Q: The target is an AlpA family phage regulatory protein from an uncultured Caudovirales phage.

Target sequence: MSNSGRMSKSQIDWDMIDTYAELKGVSYWARRKWRQRNHVPHKWRIGLVWWSAGRISLKWFQDMDKQNQEEAA

Starting antibody Fv, numbered sequentially along each chain: VH: EVQLVESGGGLMRPGGSLKLSCAASGFKFKYHLESWVRQTPEKRLEWVAYITYDGEDKYYADTEKGRFTISRDNAKNTLYLQLSSLKIEDTAMYYCVRNLADKGQKLYWGQGTSVTVSS VL: DIKMTQSPSSMYASLGERVTFTCKASQDVIGDLSWFQQRPGKSPKTLIYRASSLADGVPSRFSGSGSGQDYSLTISSLEYEDMGVYFCLQFADYTPTFGGGTKLELK

Predicted complex (target, then binder):
């Protein structure tokens, strides 16, 4: 299995984030930017943990932030 | 059918320890967040602790910090709460509570197990 | 922690009446608020989640509304089985916190 398994899991995670954000009234363009930039604003993170029943966890966000720091370096 | 069954409650003196258990059945979903919520004799509800499906994230209410330990054994489908240094104000019905990933913020509650701390 | 205030602590109403419960948060909870019913001798049951979404199996006479710090639960026409205590709960902070509850009694 090439990258399709990782992309499927990542797509499932982002689909959950997108659904939550849409229900909160976040615009399509803002949600698209979150995914493109691999960054979810801090405002939404705790609600996403509870919405996802822990699939999108605090560790998930820590890993996301660490990846962004490594790419900027 | 989701079923959560708590056990391990009892009558204790201050300073004592108990280990509560919550056996779960009927869950088929891979991802869930498990919690302990207690209800005082005055009927107030308090979130005590929670743990993510893989045990990577644990959180405790400030009033229980350092005295309680939440854990889970996924092979046995069982949630635990170790209560230590018990105080009279820990007297409560302790509920096992679970979120499932595809249900948003919908909670499933157990029947509760009673903990009484008195001198 | 976010403080959740429910008032009044108890109320009386007649069958068929419209009943409204209120819940105020000490800060914006961004609609991440649920309502629970606890019938006498029973565990709590979810009625409403995300401020206004009806949980599965809950009668349509229940509805939720609000935003920011102010939220309401409404029973459009009170029925006998609606007796119990109603709690709000926020999921906008690391520690979810409950309101103190409002006990509903029939006249």
């Amino acid at each position: 299995m090439s990258n399709s398994g990782r992309m499927s899991k990542s797509q499932i995670d982002w689909d959950m984030i997108d659904t939550y954000a849409e229900l909160k009234g976040v615009s399509y363009w803002a949600r698209r930017k979150w995914r493109q930039r691999n960054h979810v604003p801090h405002k939404w993170r705790i609600g996403l943990v509870w919405w996802s029943a822990g699939r999108i966890s605090l560790k998930w966000f820590q890993d996301m932030d660490k990846q962004n720091q490594e790419e900027a370096a | 059918e989701v079923q959560l069954v708590e056990s391990g409650g009892g009558l204790m003196r201050p300073g004592g320890s108990l280990k509560l258990s919550c056996a779960a059945s009927g869950f088929k979903f891979k991802y869930h967040l498990e919690s302990w919520v207690r209800q005082t004799p005055e009927k107030r509800l308090e979130w005590v602790a929670y743990i993510t499906y893989d045990g990577e994230d644990k959180y405790y209410a400030d009033t229980e910090k350092g005295r309680f330990t939440i854990s889970r054994d996924n092979a046995k489908n069982t949630l635990y709460l170790q209560l230590s240094s018990l105080k009279i104000e820990d007297t409560a019905m302790y509920y096992c509570v679970r979120n499932l990933a595809d249900k948003g913020q919908k909670l499933y509650w157990g029947q509760g197990t009673s903990v009484t701390v008195s001198s | 922690d976010i403080k959740m205030t429910q008032s009044p602590s108890s109320m009386y109403a007649s069958l068929g009446e419209r009943v409204t419960f209120t819940c105020k948060a000490s800060q914006d909870v961004i609609g991440d608020l649920s309502w629970f019913q606890q019938r006498p001798g029973k565990s709590p049951k979810t009625l409403i989640y995300r401020a206004s979404s009806l949980a599965d199996g809950v009668p349509s006479r229940f509805s939720g509304s609000g935003s920011g710090q102010d939220y309401s639960l409404t029973i459009s026409s009170l029925e006998y089985e609606d007796m119990g205590v109603y709690f709000c709960l926020q999921f906008a902070d690391y520690t979810p916190t409950f309101g103190g509850g409002t006990k509903l009694e029939l006249k």

A: All structures here are computed, and every verdict on binding comes from a prediction rather than a measurement.

Q: The first trial changes VH Leu33 to Pro in CDR-H1 and VH Thr52 to Ser in CDR-H2. What happens?

A: Predicted binding is far weaker, and no reliable pose emerges. Leu33 rests against target Trp50 and Ala53 and shares a backbone hydrogen bond with Ala53, whereas Thr52 only grazes target Gly54. Proline lacks an amide hydrogen and restricts the backbone, making it the likelier culprit.

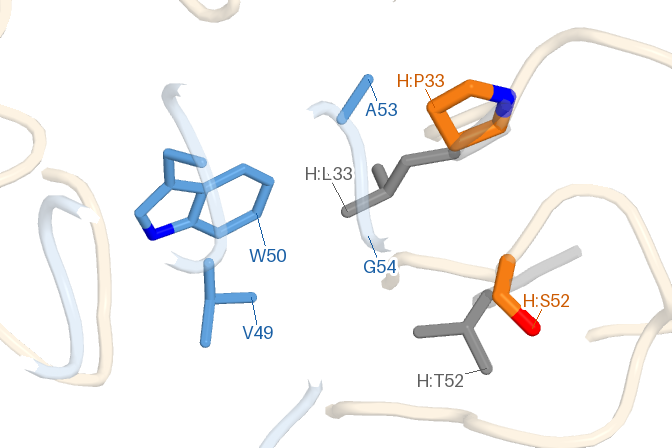
VH Leu33 to Pro and Thr52 to Ser near target Trp50, Ala53 and Gly54, with old side chains gray, new ones orange and target residues blue. These views use one predicted model apiece and draw its polar contacts as dashes; a bond that most other predictions lack is treated as absent in the text.

Q: What about VH Gln105 to Asn in CDR-H3, with VL Asp32 to Glu in CDR-L1?

A: Predicted binding is about the same. Asn105 stays against target Trp50 and adds a hydrogen bond to the Trp51 backbone. Glu32 preserves aspartate's hydrogen bond to target Tyr20 and salt bridge with Lys24. Elsewhere, VH Tyr31 loses its hydrogen bond to target Arg55. The starting design remains the running best.

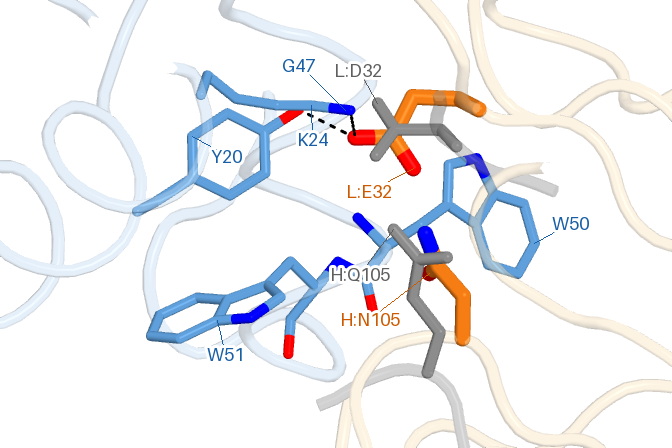
VH Gln105 to Asn and VL Asp32 to Glu near target Tyr20, Lys24, Trp50 and Trp51.

Q: And VH Tyr50 to Glu in CDR-H2, with VH Gln105 to Lys?

A: The pair is predicted to destabilize the complex severely, leaving no dependable pose. Both original residues lie against target Trp50. Charges may be poorly tolerated around that ring, though either mutation could be responsible.

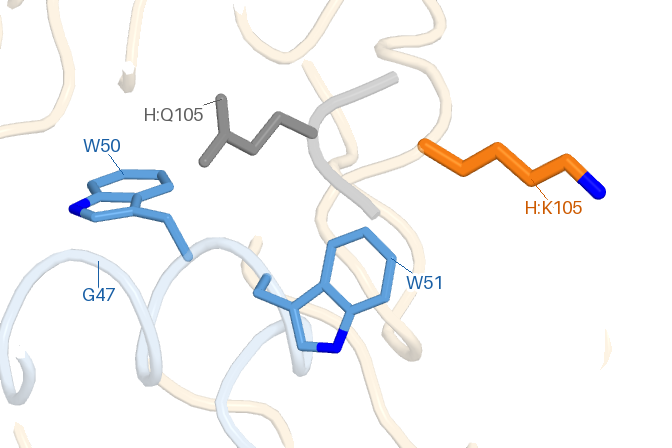
VH Gln105 to Lys, overlaid on the earlier pose, near target Gly47, Trp50 and Trp51.

Q: How does VL Asp93 to Ser, in CDR-L3, fare?

A: It is superior by the score and becomes the running best. Either residue only brushes target Ile46 and Trp50, so removing a charge beside these hydrophobic groups may be what helps. VH Ala101 also gains contact with target Ser52, while VL Arg50 leaves target Leu23.

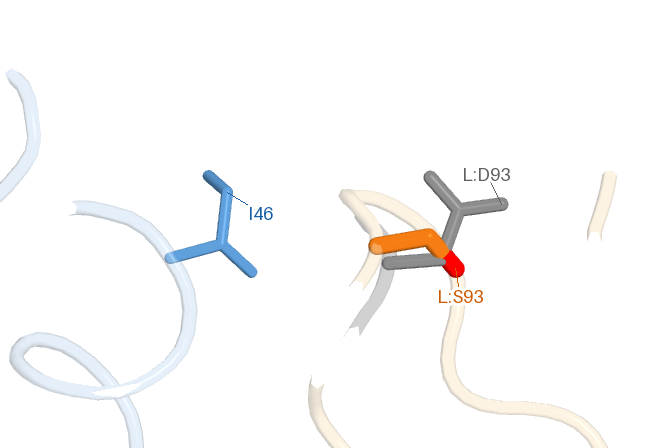
VL Asp93 to Ser beside target Ile46.

Q: Next is VH His32 to Asn, in CDR-H1.

A: Predicted binding hardly moves, so His32 stays. Its backbone hydrogen bond with target Ala53 fades with asparagine, while VH Tyr59 gains one to the backbone of target Leu58, perhaps compensating.

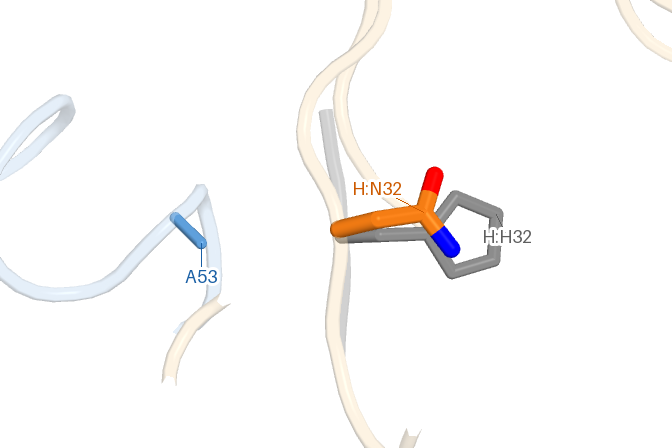
VH His32 to Asn beside target Ala53.

Q: What does VL Ile30 to Leu do in CDR-L1?

A: It is level by the score and is not kept. The similarly sized leucine retains the backbone's hydrogen bond to target Lys24 and the contact with Trp44, and also touches Lys43.

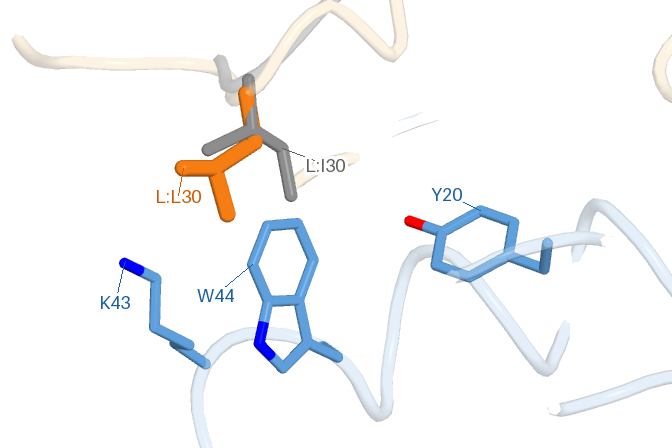
VL Ile30 to Leu near target Tyr20, Lys43 and Trp44.

Q: Suppose VH Asp57 goes to Tyr in CDR-H2, and VL Phe91 to Leu in CDR-L3.

A: Predicted binding is weaker. Tyr57 trades aspartate's hydrogen bond to target Ser57 for packing against Leu58 and Lys59, while Leu91 meets target Trp50 as phenylalanine does. The lost polar contact is a plausible cause.

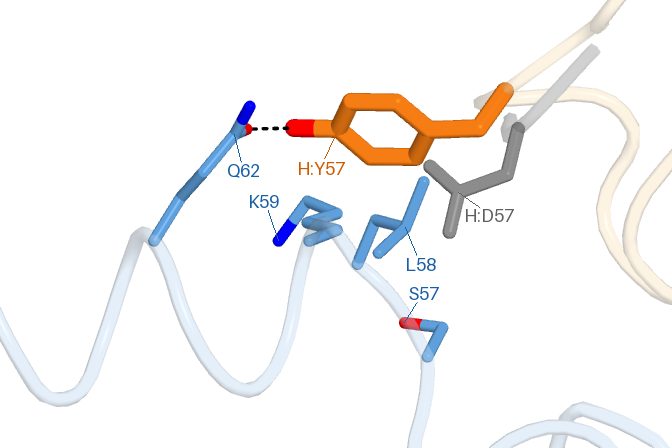
VH Asp57 to Tyr near target Ser57, Leu58 and Lys59.

Q: What about VL Phe91 to Trp with VL Ser93 to Val?

A: This variant is inferior by the score. Trp91 still meets target Trp50, and Val93 reaches Lys43 and Trp44, but the pose shifts. The backbone hydrogen bond to target Lys24 passes from VL Ile30 to Trp91, and VH Tyr31 stops packing against target Arg55. The added bulk may be displacing the binder.

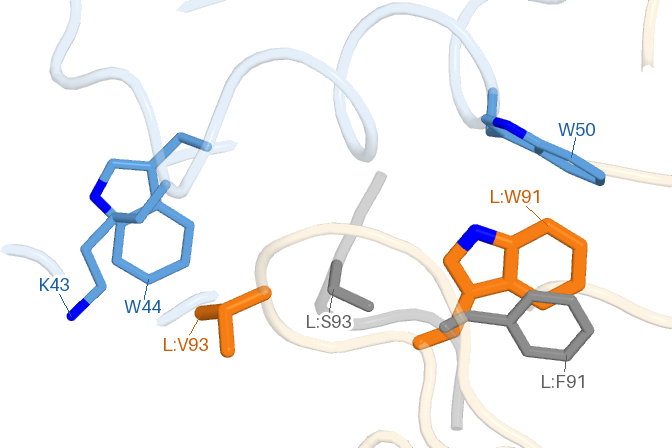
VL Phe91 to Trp and Ser93 to Val near target Lys43, Trp44 and Trp50, with the old binder overlaid on the new pose.

Q: And VH Leu100 to Asp, in CDR-H3, with VL Phe91 to Leu?

A: Together they are predicted to stabilize the complex, and both enter the running best. Position 100 scarcely touches target Ala53 either way, and Leu91 keeps the Trp50 contact. VH Asn99 now packs against target Trp50, VH Asp57 against Lys59, and VH Tyr59 hydrogen-bonds to the Leu58 backbone. The gain may be indirect, and neither mutation can be credited alone.

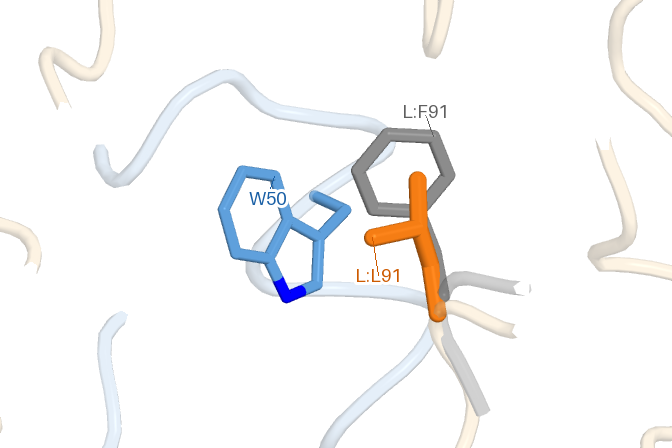
VL Phe91 to Leu beside target Trp50.

Q: How about VH Asn99 to Val in CDR-H3, with VL Asp28 to Tyr in CDR-L1?

A: Predicted binding is much weaker. Valine still touches target Trp50 but cannot reproduce asparagine's hydrogen bond to its backbone, a likely cost. Asp28 only grazes target Lys43, and tyrosine there finds no lasting contact. The newly gained contacts with target Leu58 and Lys59 also disappear.

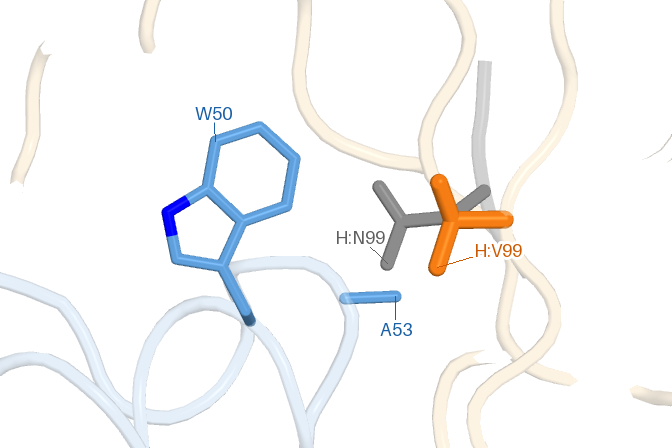
VH Asn99 to Val near target Trp50 and Ala53.

Q: What follows from VH Leu33 to Phe with VL Ser93 to Ile?

A: The design is far inferior by the score, with no trustworthy pose. Leu33 nestles among target Val49, Trp50, Ala53 and Gly54, where a ring may not fit. Ser93 only brushes target Ile46, but the bulkier isoleucine could contribute too.

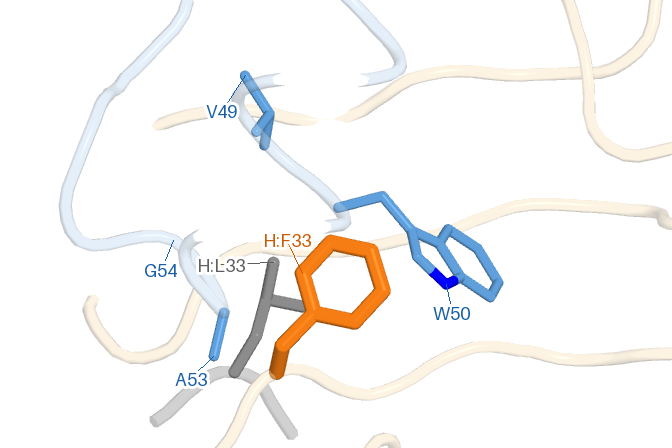
VH Leu33 to Phe near target Val49, Trp50, Ala53 and Gly54.

Q: What does VH Gln105 to Asn do alone?

A: It is predicted to destabilize the complex. Glutamine now hydrogen-bonds to the backbone of target Gly47 and lies against Trp50, and the shorter asparagine barely reaches either. Length seems to matter here, although this mutation was tolerated alongside VL Glu32 in the starting design.

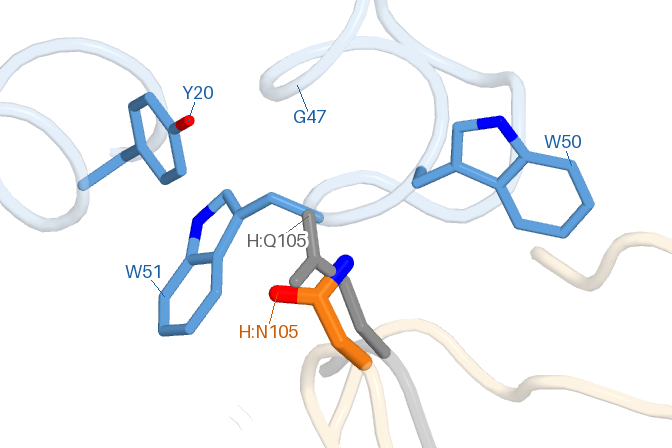
VH Gln105 to Asn near target Gly47, Trp50 and Trp51.

Q: Next are VH Tyr31 to His in CDR-H1 and VL Tyr94 to Phe in CDR-L3.

A: Predicted binding is essentially unchanged, and neither is kept. His31 gives up tyrosine's hydrogen bond and packing with target Arg55, while Phe94 still rests on target Leu58. The Arg55 contact and the Tyr94 hydroxyl thus appear dispensable.

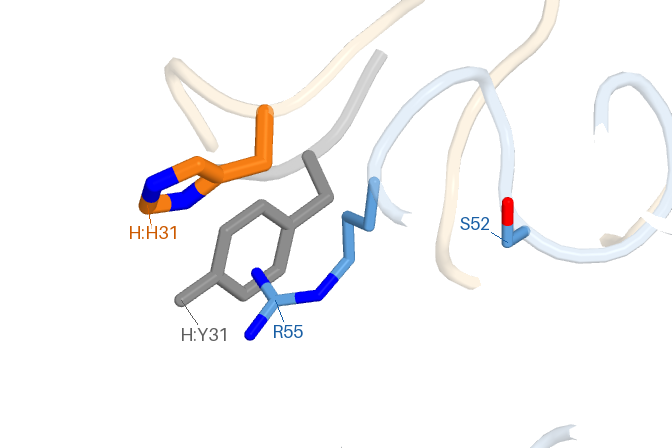
VH Tyr31 to His near target Ser52 and Arg55.

Q: And VH Thr52 to Asn with VH Ala101 to Leu, in CDR-H3?

A: Predicted binding is stronger, making this the running best. Leu101 packs against target Ser52, which alanine only skims, while Asn52 loosens threonine's contact with target Gly54. VH Asp57 gains hydrogen bonds to the backbone of target Leu58 and Lys59 as VH Tyr59 lets go of Leu58. Better filling or the rearranged bonds could explain the gain, but the mutations are not separated.

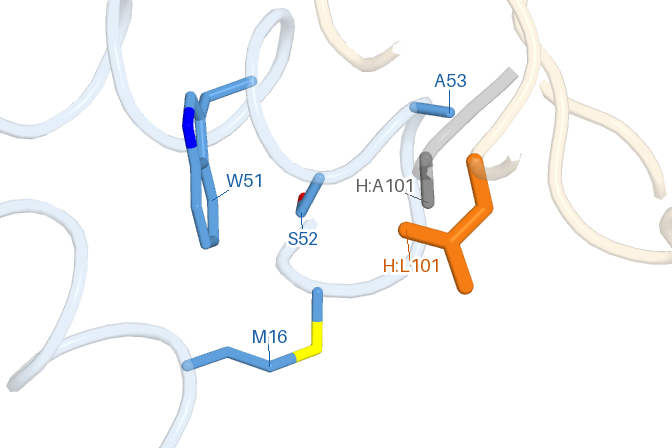
VH Ala101 to Leu near target Met16, Trp51, Ser52 and Ala53.

Q: What does VH His32 to Asn do in this background?

A: It ties by the score. Both residues make the backbone hydrogen bond with target Ala53, which needs no particular side chain.

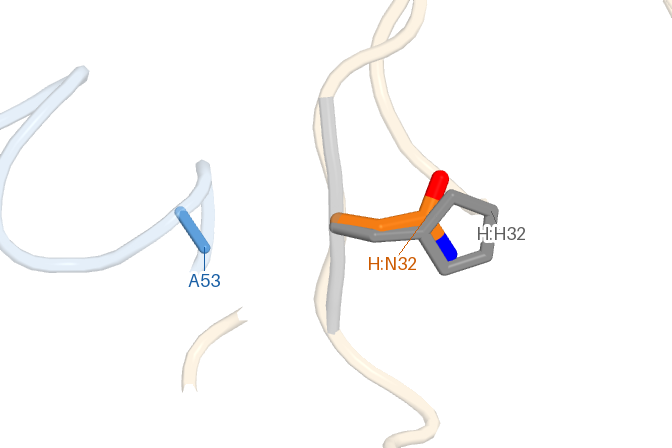
VH His32 to Asn beside target Ala53.

Q: And VL Asp32 to Glu alone?

A: Predicted binding stays much the same. The longer acid keeps the hydrogen bond to target Tyr20 and the Lys24 salt bridge, and its extra packing on Lys24 and Gly47 brings no evident benefit.

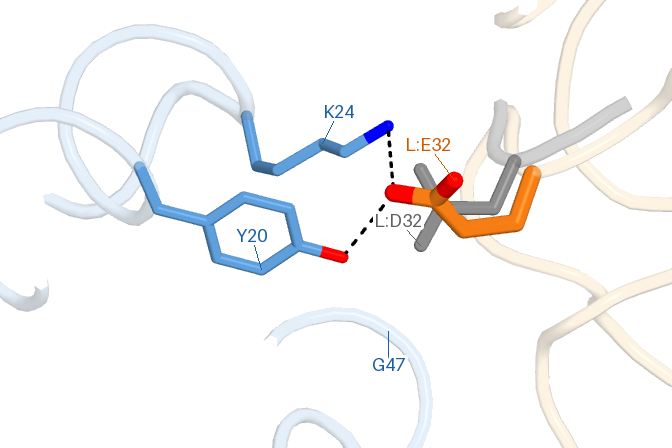
VL Asp32 to Glu near target Tyr20, Lys24 and Gly47.

Q: What if VL Asp32 to Glu comes with VL Ala92 to Ser, in CDR-L3?

A: The pair is predicted to leave stability about unchanged. Glu32 makes the same contacts as it does alone, and either small residue at 92 merely brushes target Ile46.

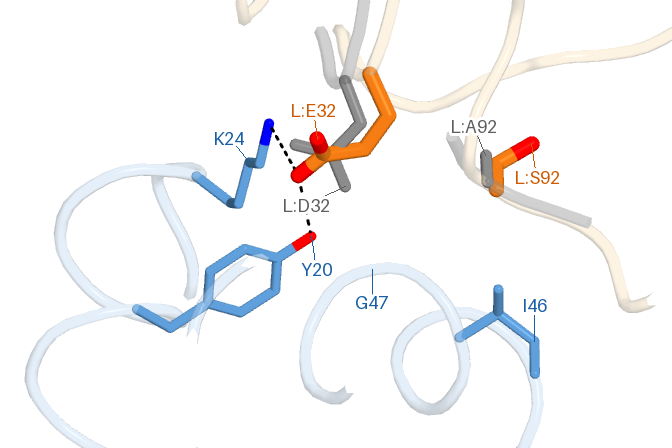
VL Asp32 to Glu and Ala92 to Ser near target Tyr20, Lys24 and Ile46.

Q: And VH His32 to Asn with VL Ile30 to Leu?

A: They are about even with the running best by the score. Asn32 keeps the backbone bond with target Ala53, and Leu30 matches isoleucine's contacts with target Lys24, Lys43 and Trp44. VL Asp28 loses a salt bridge with Lys43 at no clear cost.

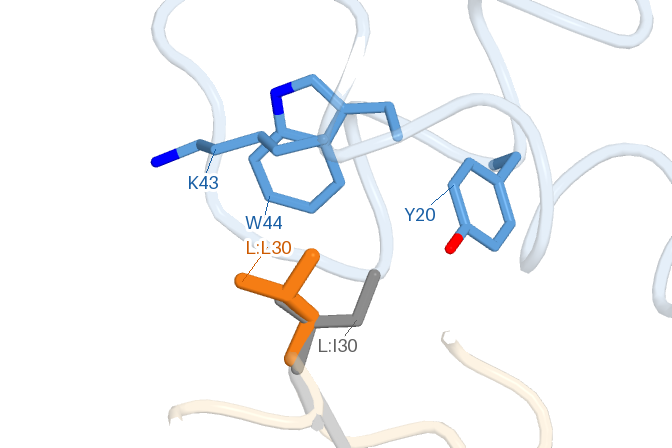
VL Ile30 to Leu near target Tyr20, Lys43 and Trp44.

Q: Which design is best overall?

A: The one carrying VH Thr52 to Asn, Leu100 to Asp and Ala101 to Leu, plus VL Phe91 to Leu and Asp93 to Ser. Its predicted binding is far stronger than the starting design's, with a confidently modelled interface.

Final sequences: VH: EVQLVESGGGLMRPGGSLKLSCAASGFKFKYHLESWVRQTPEKRLEWVAYINYDGEDKYYADTEKGRFTISRDNAKNTLYLQLSSLKIEDTAMYYCVRNDLDKGQKLYWGQGTSVTVSS VL: DIKMTQSPSSMYASLGERVTFTCKASQDVIGDLSWFQQRPGKSPKTLIYRASSLADGVPSRFSGSGSGQDYSLTISSLEYEDMGVYFCLQLASYTPTFGGGTKLELK

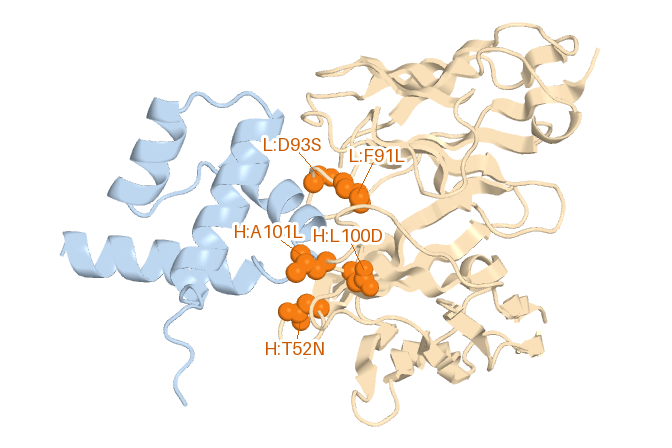
The whole final complex, target pale blue and binder pale orange, with side chains that differ from the start as orange spheres.

Q: What does this target want from a binder?

A: The predictions favor enclosing target Trp50 with uncharged side chains: VH Leu33, Trp47 and Tyr50, and VL Leu91 and Pro96. Beside them, VH Asn99 and Gln105 supply amides that reach the target's backbone.

They also favor acids at VH 57, facing target Ser57 to Lys59, and at VL 32, where either length serves for target Tyr20 and Lys24. VL 30 suits a branched hydrophobic residue against target Trp44, VL 94 an aromatic against Leu58, and VL 93 a small neutral one. Leucine at VH 101, against target Ser52, belongs to a favored pair.

The changes to avoid, mostly inferred from paired mutations, are proline or a ring at VH 33, new charges around target Trp50, extra bulk at VL 91 and 93, and losing the hydrogen bonds of VH 57, 99 or 105.